The starting design is a 120-residue nanobody with no reliably predicted position on its target, the copper chaperone CopZ from Maribacter. All structures and binding changes here are computed, not measured in a laboratory.

Target sequence: MGIKLFISFFFLSALSFSDISAQESTSKIVMQTPNNITHATIAIDGMACQEGCANKIGANLKEAKGVLSADISFENKNGIIVFDPTVIGLEEIEHIITNTKFNNYVYTIKSIQINKE

Starting nanobody: EVQLVESGGGLVQPGGSLRLSCTTSTSINLLANLGWYRQAPGKQRELVASIRLLSGIKYADSMKGRFTISRDNARNTVFLEMNNLTTEDTAVYYCNAGEFTVVGGEEDYWGQGTQVTVSS

Numbering is sequential along each chain, not by an antibody scheme. Every mutation is in the binder, and each trial builds on the best design so far, called the reference.

## Trial 1: F100Y

Binder F100, in CDR3, has no dependable contacts yet. Is F100Y a gain or a loss for binding, in your view?

Seemingly a loss, by prediction. Neither version docks convincingly, so contacts cannot explain it. The start remains the reference.

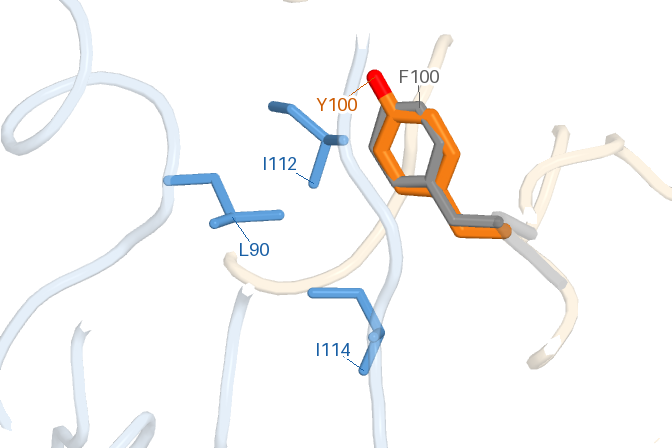
F100Y, with the old side chain in gray, the new one in orange, and target L90, I112 and I114 in blue. Dashes in these pictures mark polar contacts in a single prediction; the description keeps to bonds found in a majority of the models.

## Trial 2: S27F

Binder S27, in CDR1, also lacks defined partners. Is S27F tolerated without loss of affinity?

Yes, and predicted affinity even improves greatly. The nanobody now settles with F27 against target P85 and T86, where the ring probably buries surface that serine cannot reach. S27F is carried forward.

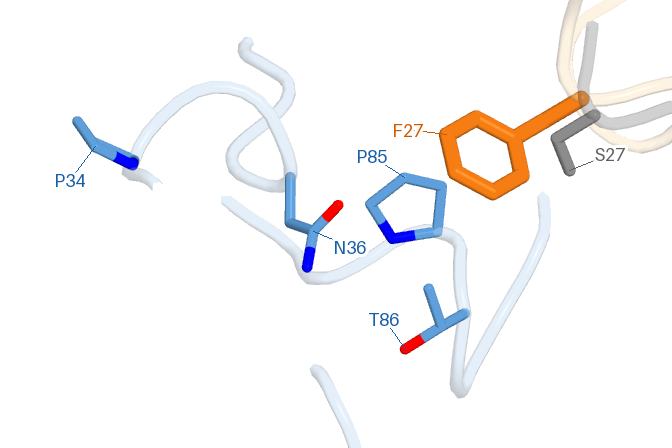
S27F beside target P34, N36, P85 and T86.

## Trial 3: F100Y

Binder F100 now rests on target L90, I112 and I114. Can you tell whether F100Y damages this interface?

Predicted binding likely holds. Tyrosine meets the same hydrophobic residues, suggesting that the ring does the work and the hydroxyl adds little. The reference keeps F100.

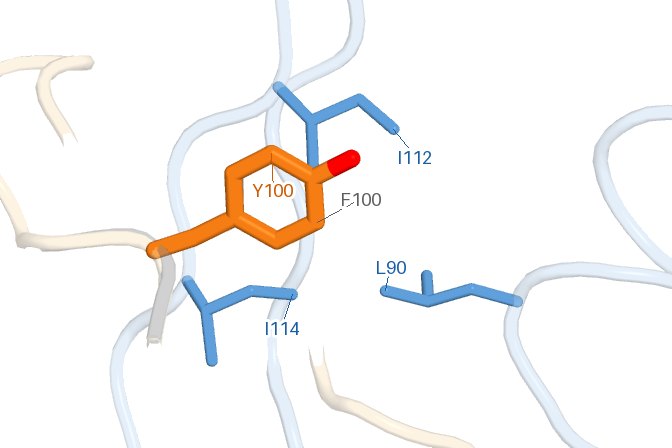
F100Y beside target L90, I112 and I114.

## Trial 4: N29S+L53R+G104P

Binder N29 hydrogen-bonds to the backbones of target P85 and L90 and touches G89. Binder L53, in CDR2, lies against target L90 and E91, while G104 grazes target I112 and Q113. Is N29S+L53R+G104P a gain or a loss?

Seemingly a large predicted loss, and the reference stands. The variant has no reliable placement. Serine may be too short, arginine may put charge against hydrophobic surface, or proline may distort CDR3, but these effects cannot be separated.

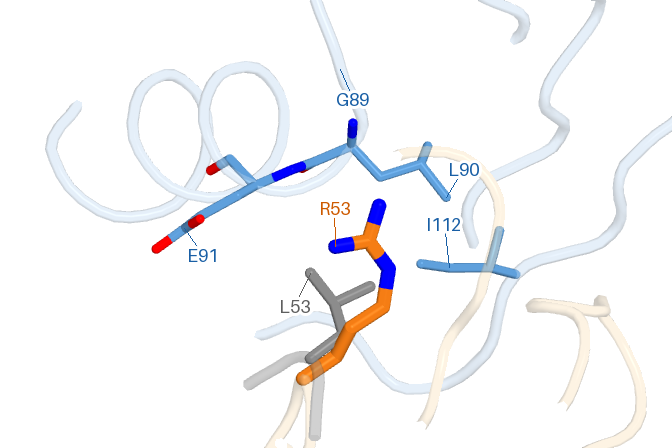
L53R overlaid on the earlier pose, with target G89, L90, E91 and I112.

## Trial 5: T26Q

Binder T26, in CDR1, hydrogen-bonds to target K116. Is T26Q tolerated without loss of affinity?

No, predicted affinity falls sharply, so T26 stays. Docking becomes uncertain. Glutamine can also form hydrogen bonds, and the old contact does not readily explain so large a drop.

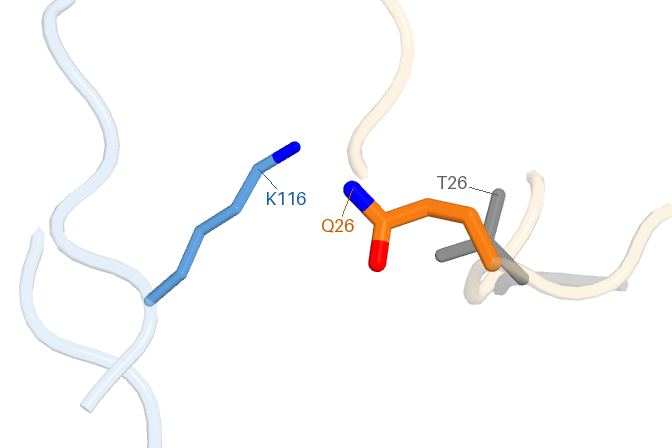
T26Q beside target K116.

## Trial 6: F100M

Binder F100 covers target L90, I112 and I114. Does F100M damage the interface?

Yes, modelled binding likely suffers badly, and the mutation is dropped. No dependable arrangement remains. Methionine is hydrophobic too, so this patch probably favors the broad, rigid face of a ring over a flexible chain.

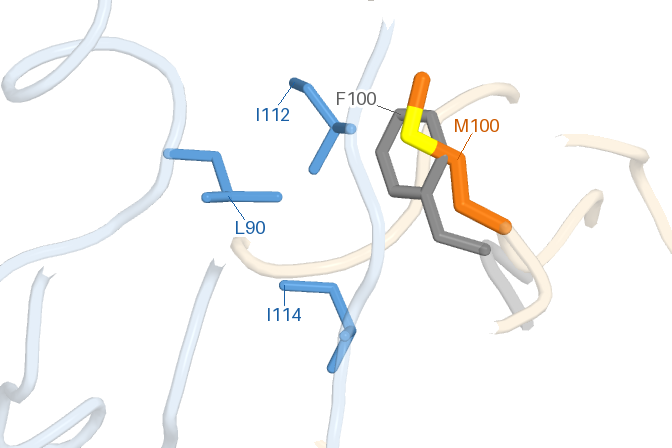
F100M overlaid on the earlier pose, with target L90, I112 and I114.

## Trial 7: L30M+F100Y+V103T

Binder L30, in CDR1, contacts target T38, F83 and P85. In CDR3, F100 covers target L90, I112 and I114, and V103 brushes target Q113. Would you call L30M+F100Y+V103T a gain or a loss?

Seemingly a large predicted gain, and all three mutations enter the reference. M30 keeps target F83 and P85 but trades T38 for G89 and L90, while Y100 and T103 retain their predecessors' partners.

Elsewhere, binder F27 reaches target P34, and binder N73 hydrogen-bonds to target E91. Binder N29 exchanges target P85 and G89 for a backbone bond with E91, and binder L54 leaves target E94. Flexible methionine may let CDR1 seat better, though this trial alone cannot assign credit.

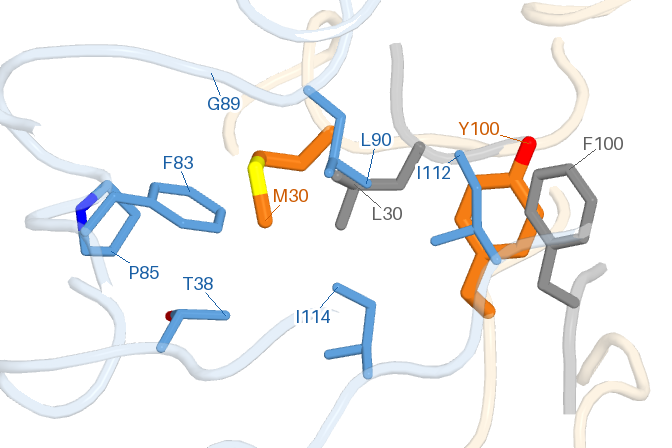
L30M and F100Y among target T38, F83, P85, G89, L90, I112 and I114.

## Trial 8: V102Y

Binder V102, in CDR3, pairs backbones with target I114 and touches N115. Is V102Y tolerated without loss of affinity?

No, much of the predicted affinity is lost, and V102 stays. The nanobody has no settled position, perhaps because the loop as it stands cannot accommodate a bulky ring.

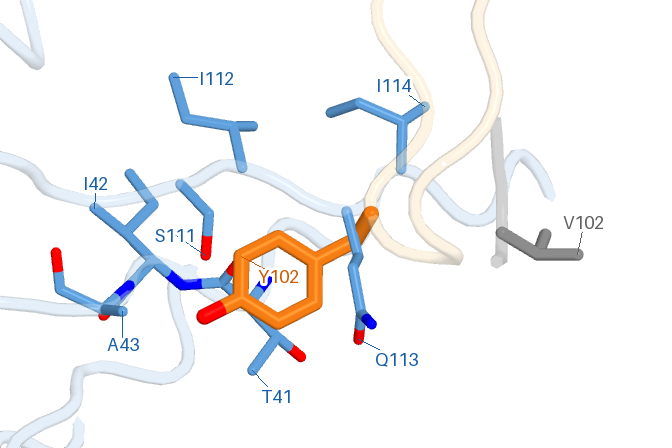
V102Y overlaid on the earlier pose, with target T41 to A43 and S111 to I114.

## Trial 9: I28L+K58N+V102Y

Binder I28 in CDR1 and K58 in CDR2 make no lasting target contact, while V102 meets target I114 and N115. Does I28L+K58N+V102Y damage the interface?

Yes, predicted binding likely suffers greatly, and the reference stands. The nanobody docks differently, with Y102 hydrogen-bonding to target E94 and lying against E94, I109, K110 and I112. These contacts apparently do not make up for the original arrangement.

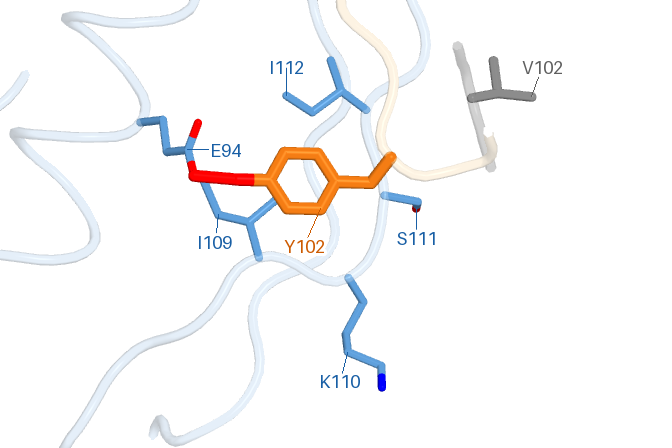
V102Y with the old binder overlaid on the new pose, near target E94 and I109 to I112.

## Trial 10: T26Y+Y100F+T101D

Binder T26 now only grazes target M31. Y100 covers target L90, I112 and I114, and binder T101 pairs backbones with I114. Is T26Y+Y100F+T101D a gain or a loss?

Seemingly neither: the prediction is a wash, and the reference stays. Y26 skims target M31, Q32, P85 and K116, F100 covers the same patch, and binder L54 picks up target I112. D101 preserves the backbone bond, which needs no side-chain atoms and may explain the tolerance there.

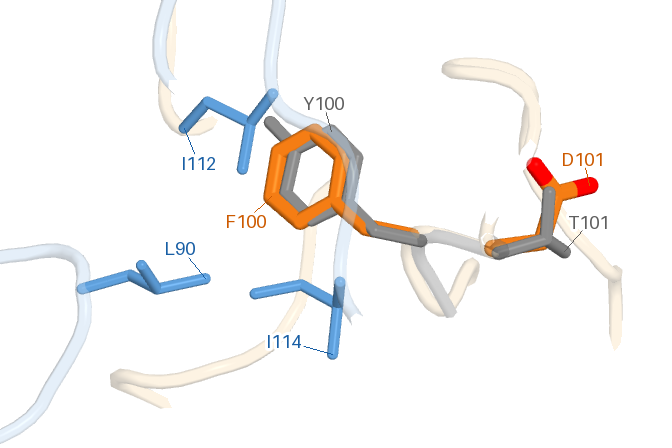
Y100F and T101D beside target L90, I112 and I114.

## Trial 11: L53I+L54E+Y100L

Binder L53 touches target L90 and E94, binder L54 touches target I109, and Y100 covers its hydrophobic patch. Is L53I+L54E+Y100L tolerated without loss of affinity?

No, computed affinity drops steeply, and none is kept. Docking is unreliable. Altered branching at 53, a charge beside target I109 and the missing ring at 100 are all plausible causes.

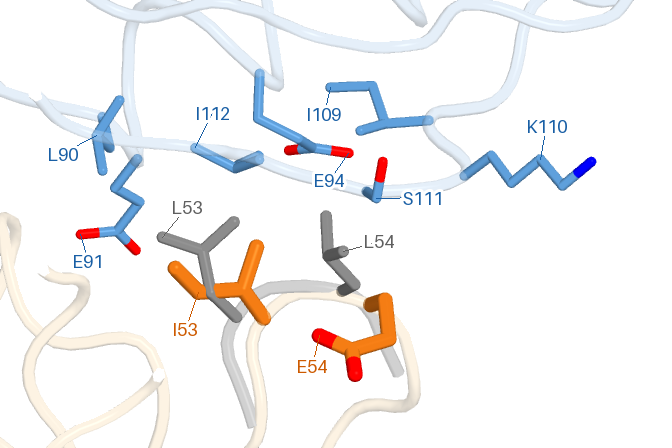
L53I and L54E overlaid on the earlier pose, with target L90, E91, E94 and I109 to I112.

## Trial 12: F27S+M30L+L54F

Binder F27 contacts target M31, P34, P85 and T86. Binder M30 meets target F83, P85, G89 and L90, and binder L54 meets target I109. Would you expect F27S+M30L+L54F to damage the interface?

Yes, modelled binding likely suffers severely, and the reference stands. No trustworthy placement emerges. Undoing both CDR1 mutations probably removes important packing, although L54F may contribute.

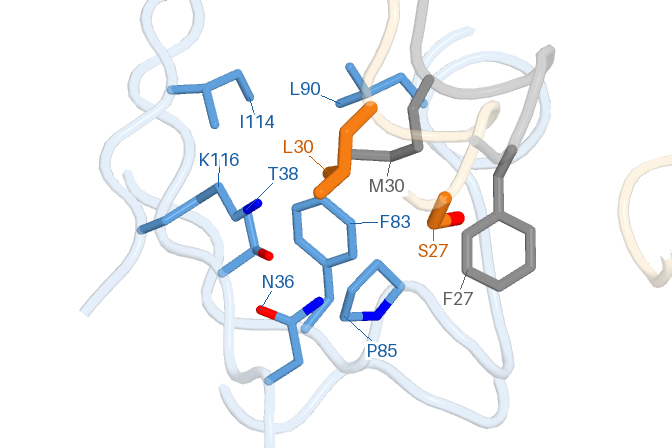
M30L and F27S with target N36, T38, F83, P85, L90, I114 and K116.

## Trial 13: I28L+G98A+V102Y

Binder I28 and CDR3's G98 have no consistent target partners, while V102 pairs backbones with target I114 and touches N115. Is I28L+G98A+V102Y a gain or a loss, in your view?

Seemingly a predicted gain, and this becomes the reference. Y102 makes a backbone hydrogen bond to target Q113. Binder N29 now touches and hydrogen-bonds to target E92, while binder N73 loses its bond to target E91.

V102Y fares poorly in trials 8 and 9, so context evidently matters. Alanine may restrain CDR3 in a shape that accepts tyrosine, but G98A is never tested alone.

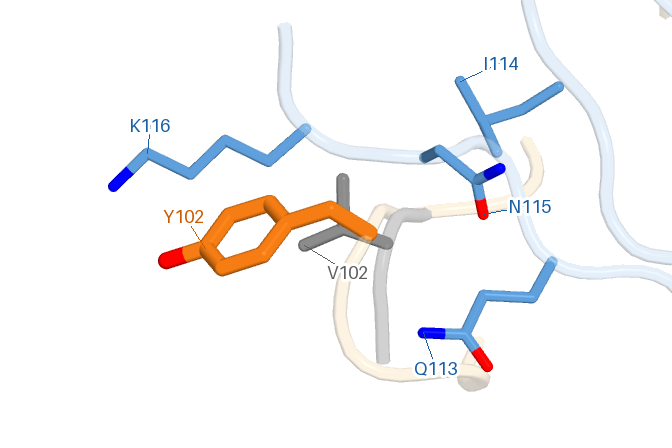
V102Y beside target Q113, I114, N115 and K116.

## Trial 14: F27H

Binder F27 sits among target M31, P34, P85 and T86. Is F27H tolerated without loss of affinity?

No, predicted affinity falls, so F27 stays. Histidine only brushes target P85 and T86. Binder V5 and T23 also leave target I29, and binder S25 loses its backbone bond to target Q32. A smaller, more polar ring probably suits this largely nonpolar surface less well.

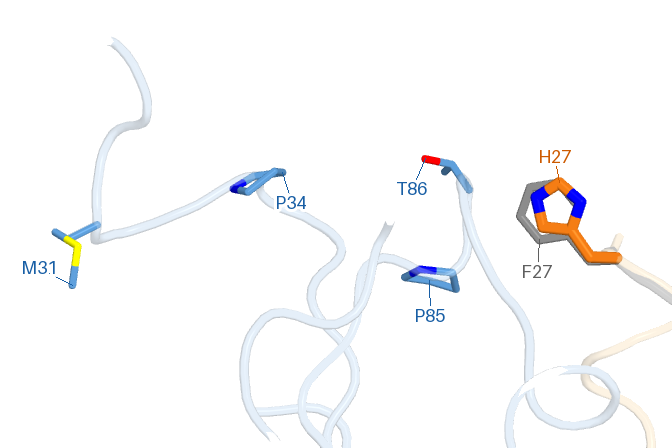
F27H beside target M31, P34, P85 and T86.

## Trial 15: M30L

Binder M30 rests against target F83, P85, G89 and L90. Does M30L damage the interface?

Yes, predicted binding likely suffers greatly, and M30 stays. Leucine returns to target T38, F83 and P85. Binder N29 regains target P85 and G89 but loses its backbone bond to E91. Binder F27 loses target P34, and binder S25 loses target Q32.

This single mutation reverses much of trial 7's rearrangement, supporting the inference that unbranched methionine seats the whole loop better.

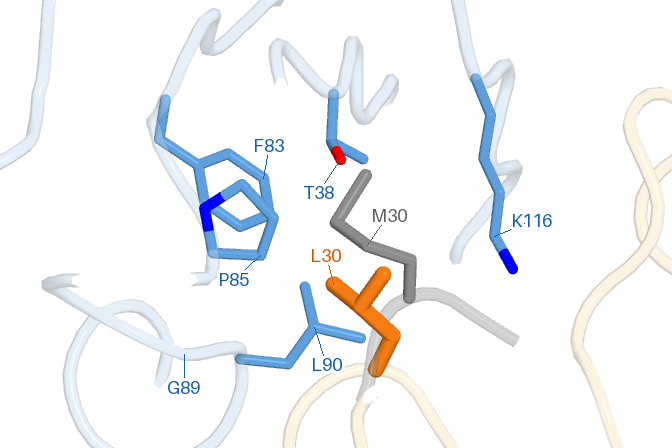
M30L among target T38, F83, P85, G89, L90 and K116.

## Trial 16: Y100W

Binder Y100 spans target L90, I112 and I114. Is Y100W a gain or a loss?

Seemingly a large predicted loss, so Y100 stays. Tryptophan keeps only target I112, suggesting that its double ring is too bulky to lie across the patch.

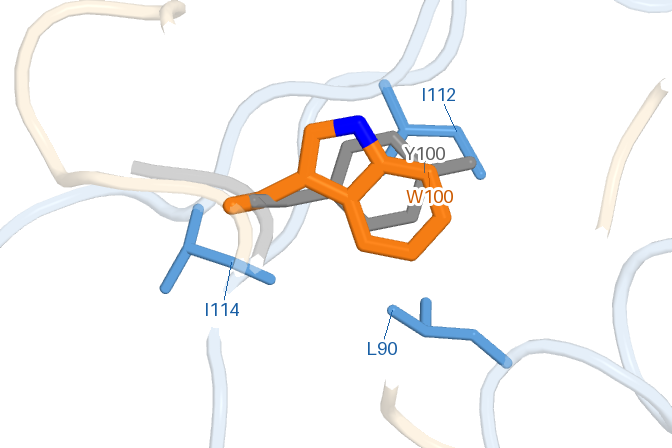
Y100W beside target L90, I112 and I114.

## What the predictions favor

The best design comes from trial 13 and carries S27F+I28L+L30M+G98A+F100Y+V102Y+V103T. Its interface is confidently modelled, and it is predicted to bind far better than the start.

Final nanobody: EVQLVESGGGLVQPGGSLRLSCTTSTFLNMLANLGWYRQAPGKQRELVASIRLLSGIKYADSMKGRFTISRDNARNTVFLEMNNLTTEDTAVYYCNAAEYTYTGGEEDYWGQGTQVTVSS

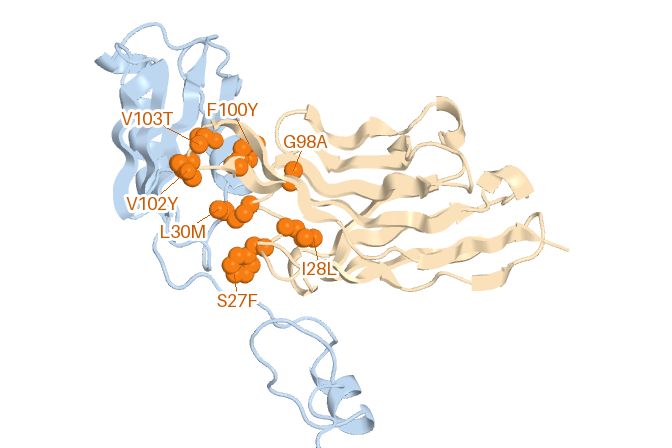
The final complex, with the target in pale blue, the binder in pale orange, and side chains that differ from the start as orange spheres.

The predictions favor three well-fitted hydrophobic side chains on the binder. Phenylalanine at 27 covers target M31, P34, P85 and T86. Methionine at 30 reaches target F83, P85, G89 and L90. Phenylalanine or tyrosine at 100 spans target L90, I112 and I114.

Around these, backbone hydrogen bonds join binder S25 to target Q32, binder N29 to target L90 and E91, and binder T101 and Y102 to target I114 and Q113, respectively. Binder L53 and L54 add packing, and binder R71 forms a salt bridge with target E91, though no trial isolates their contributions.

The predictions disfavor serine or histidine at 27, leucine at 30, methionine or tryptophan at 100, and glutamine at 26. Tyrosine at 102 is favored only alongside I28L+G98A. Hydrophobicity alone appears insufficient for this target: each side chain also needs a size and shape that preserve the neighboring backbone bonds.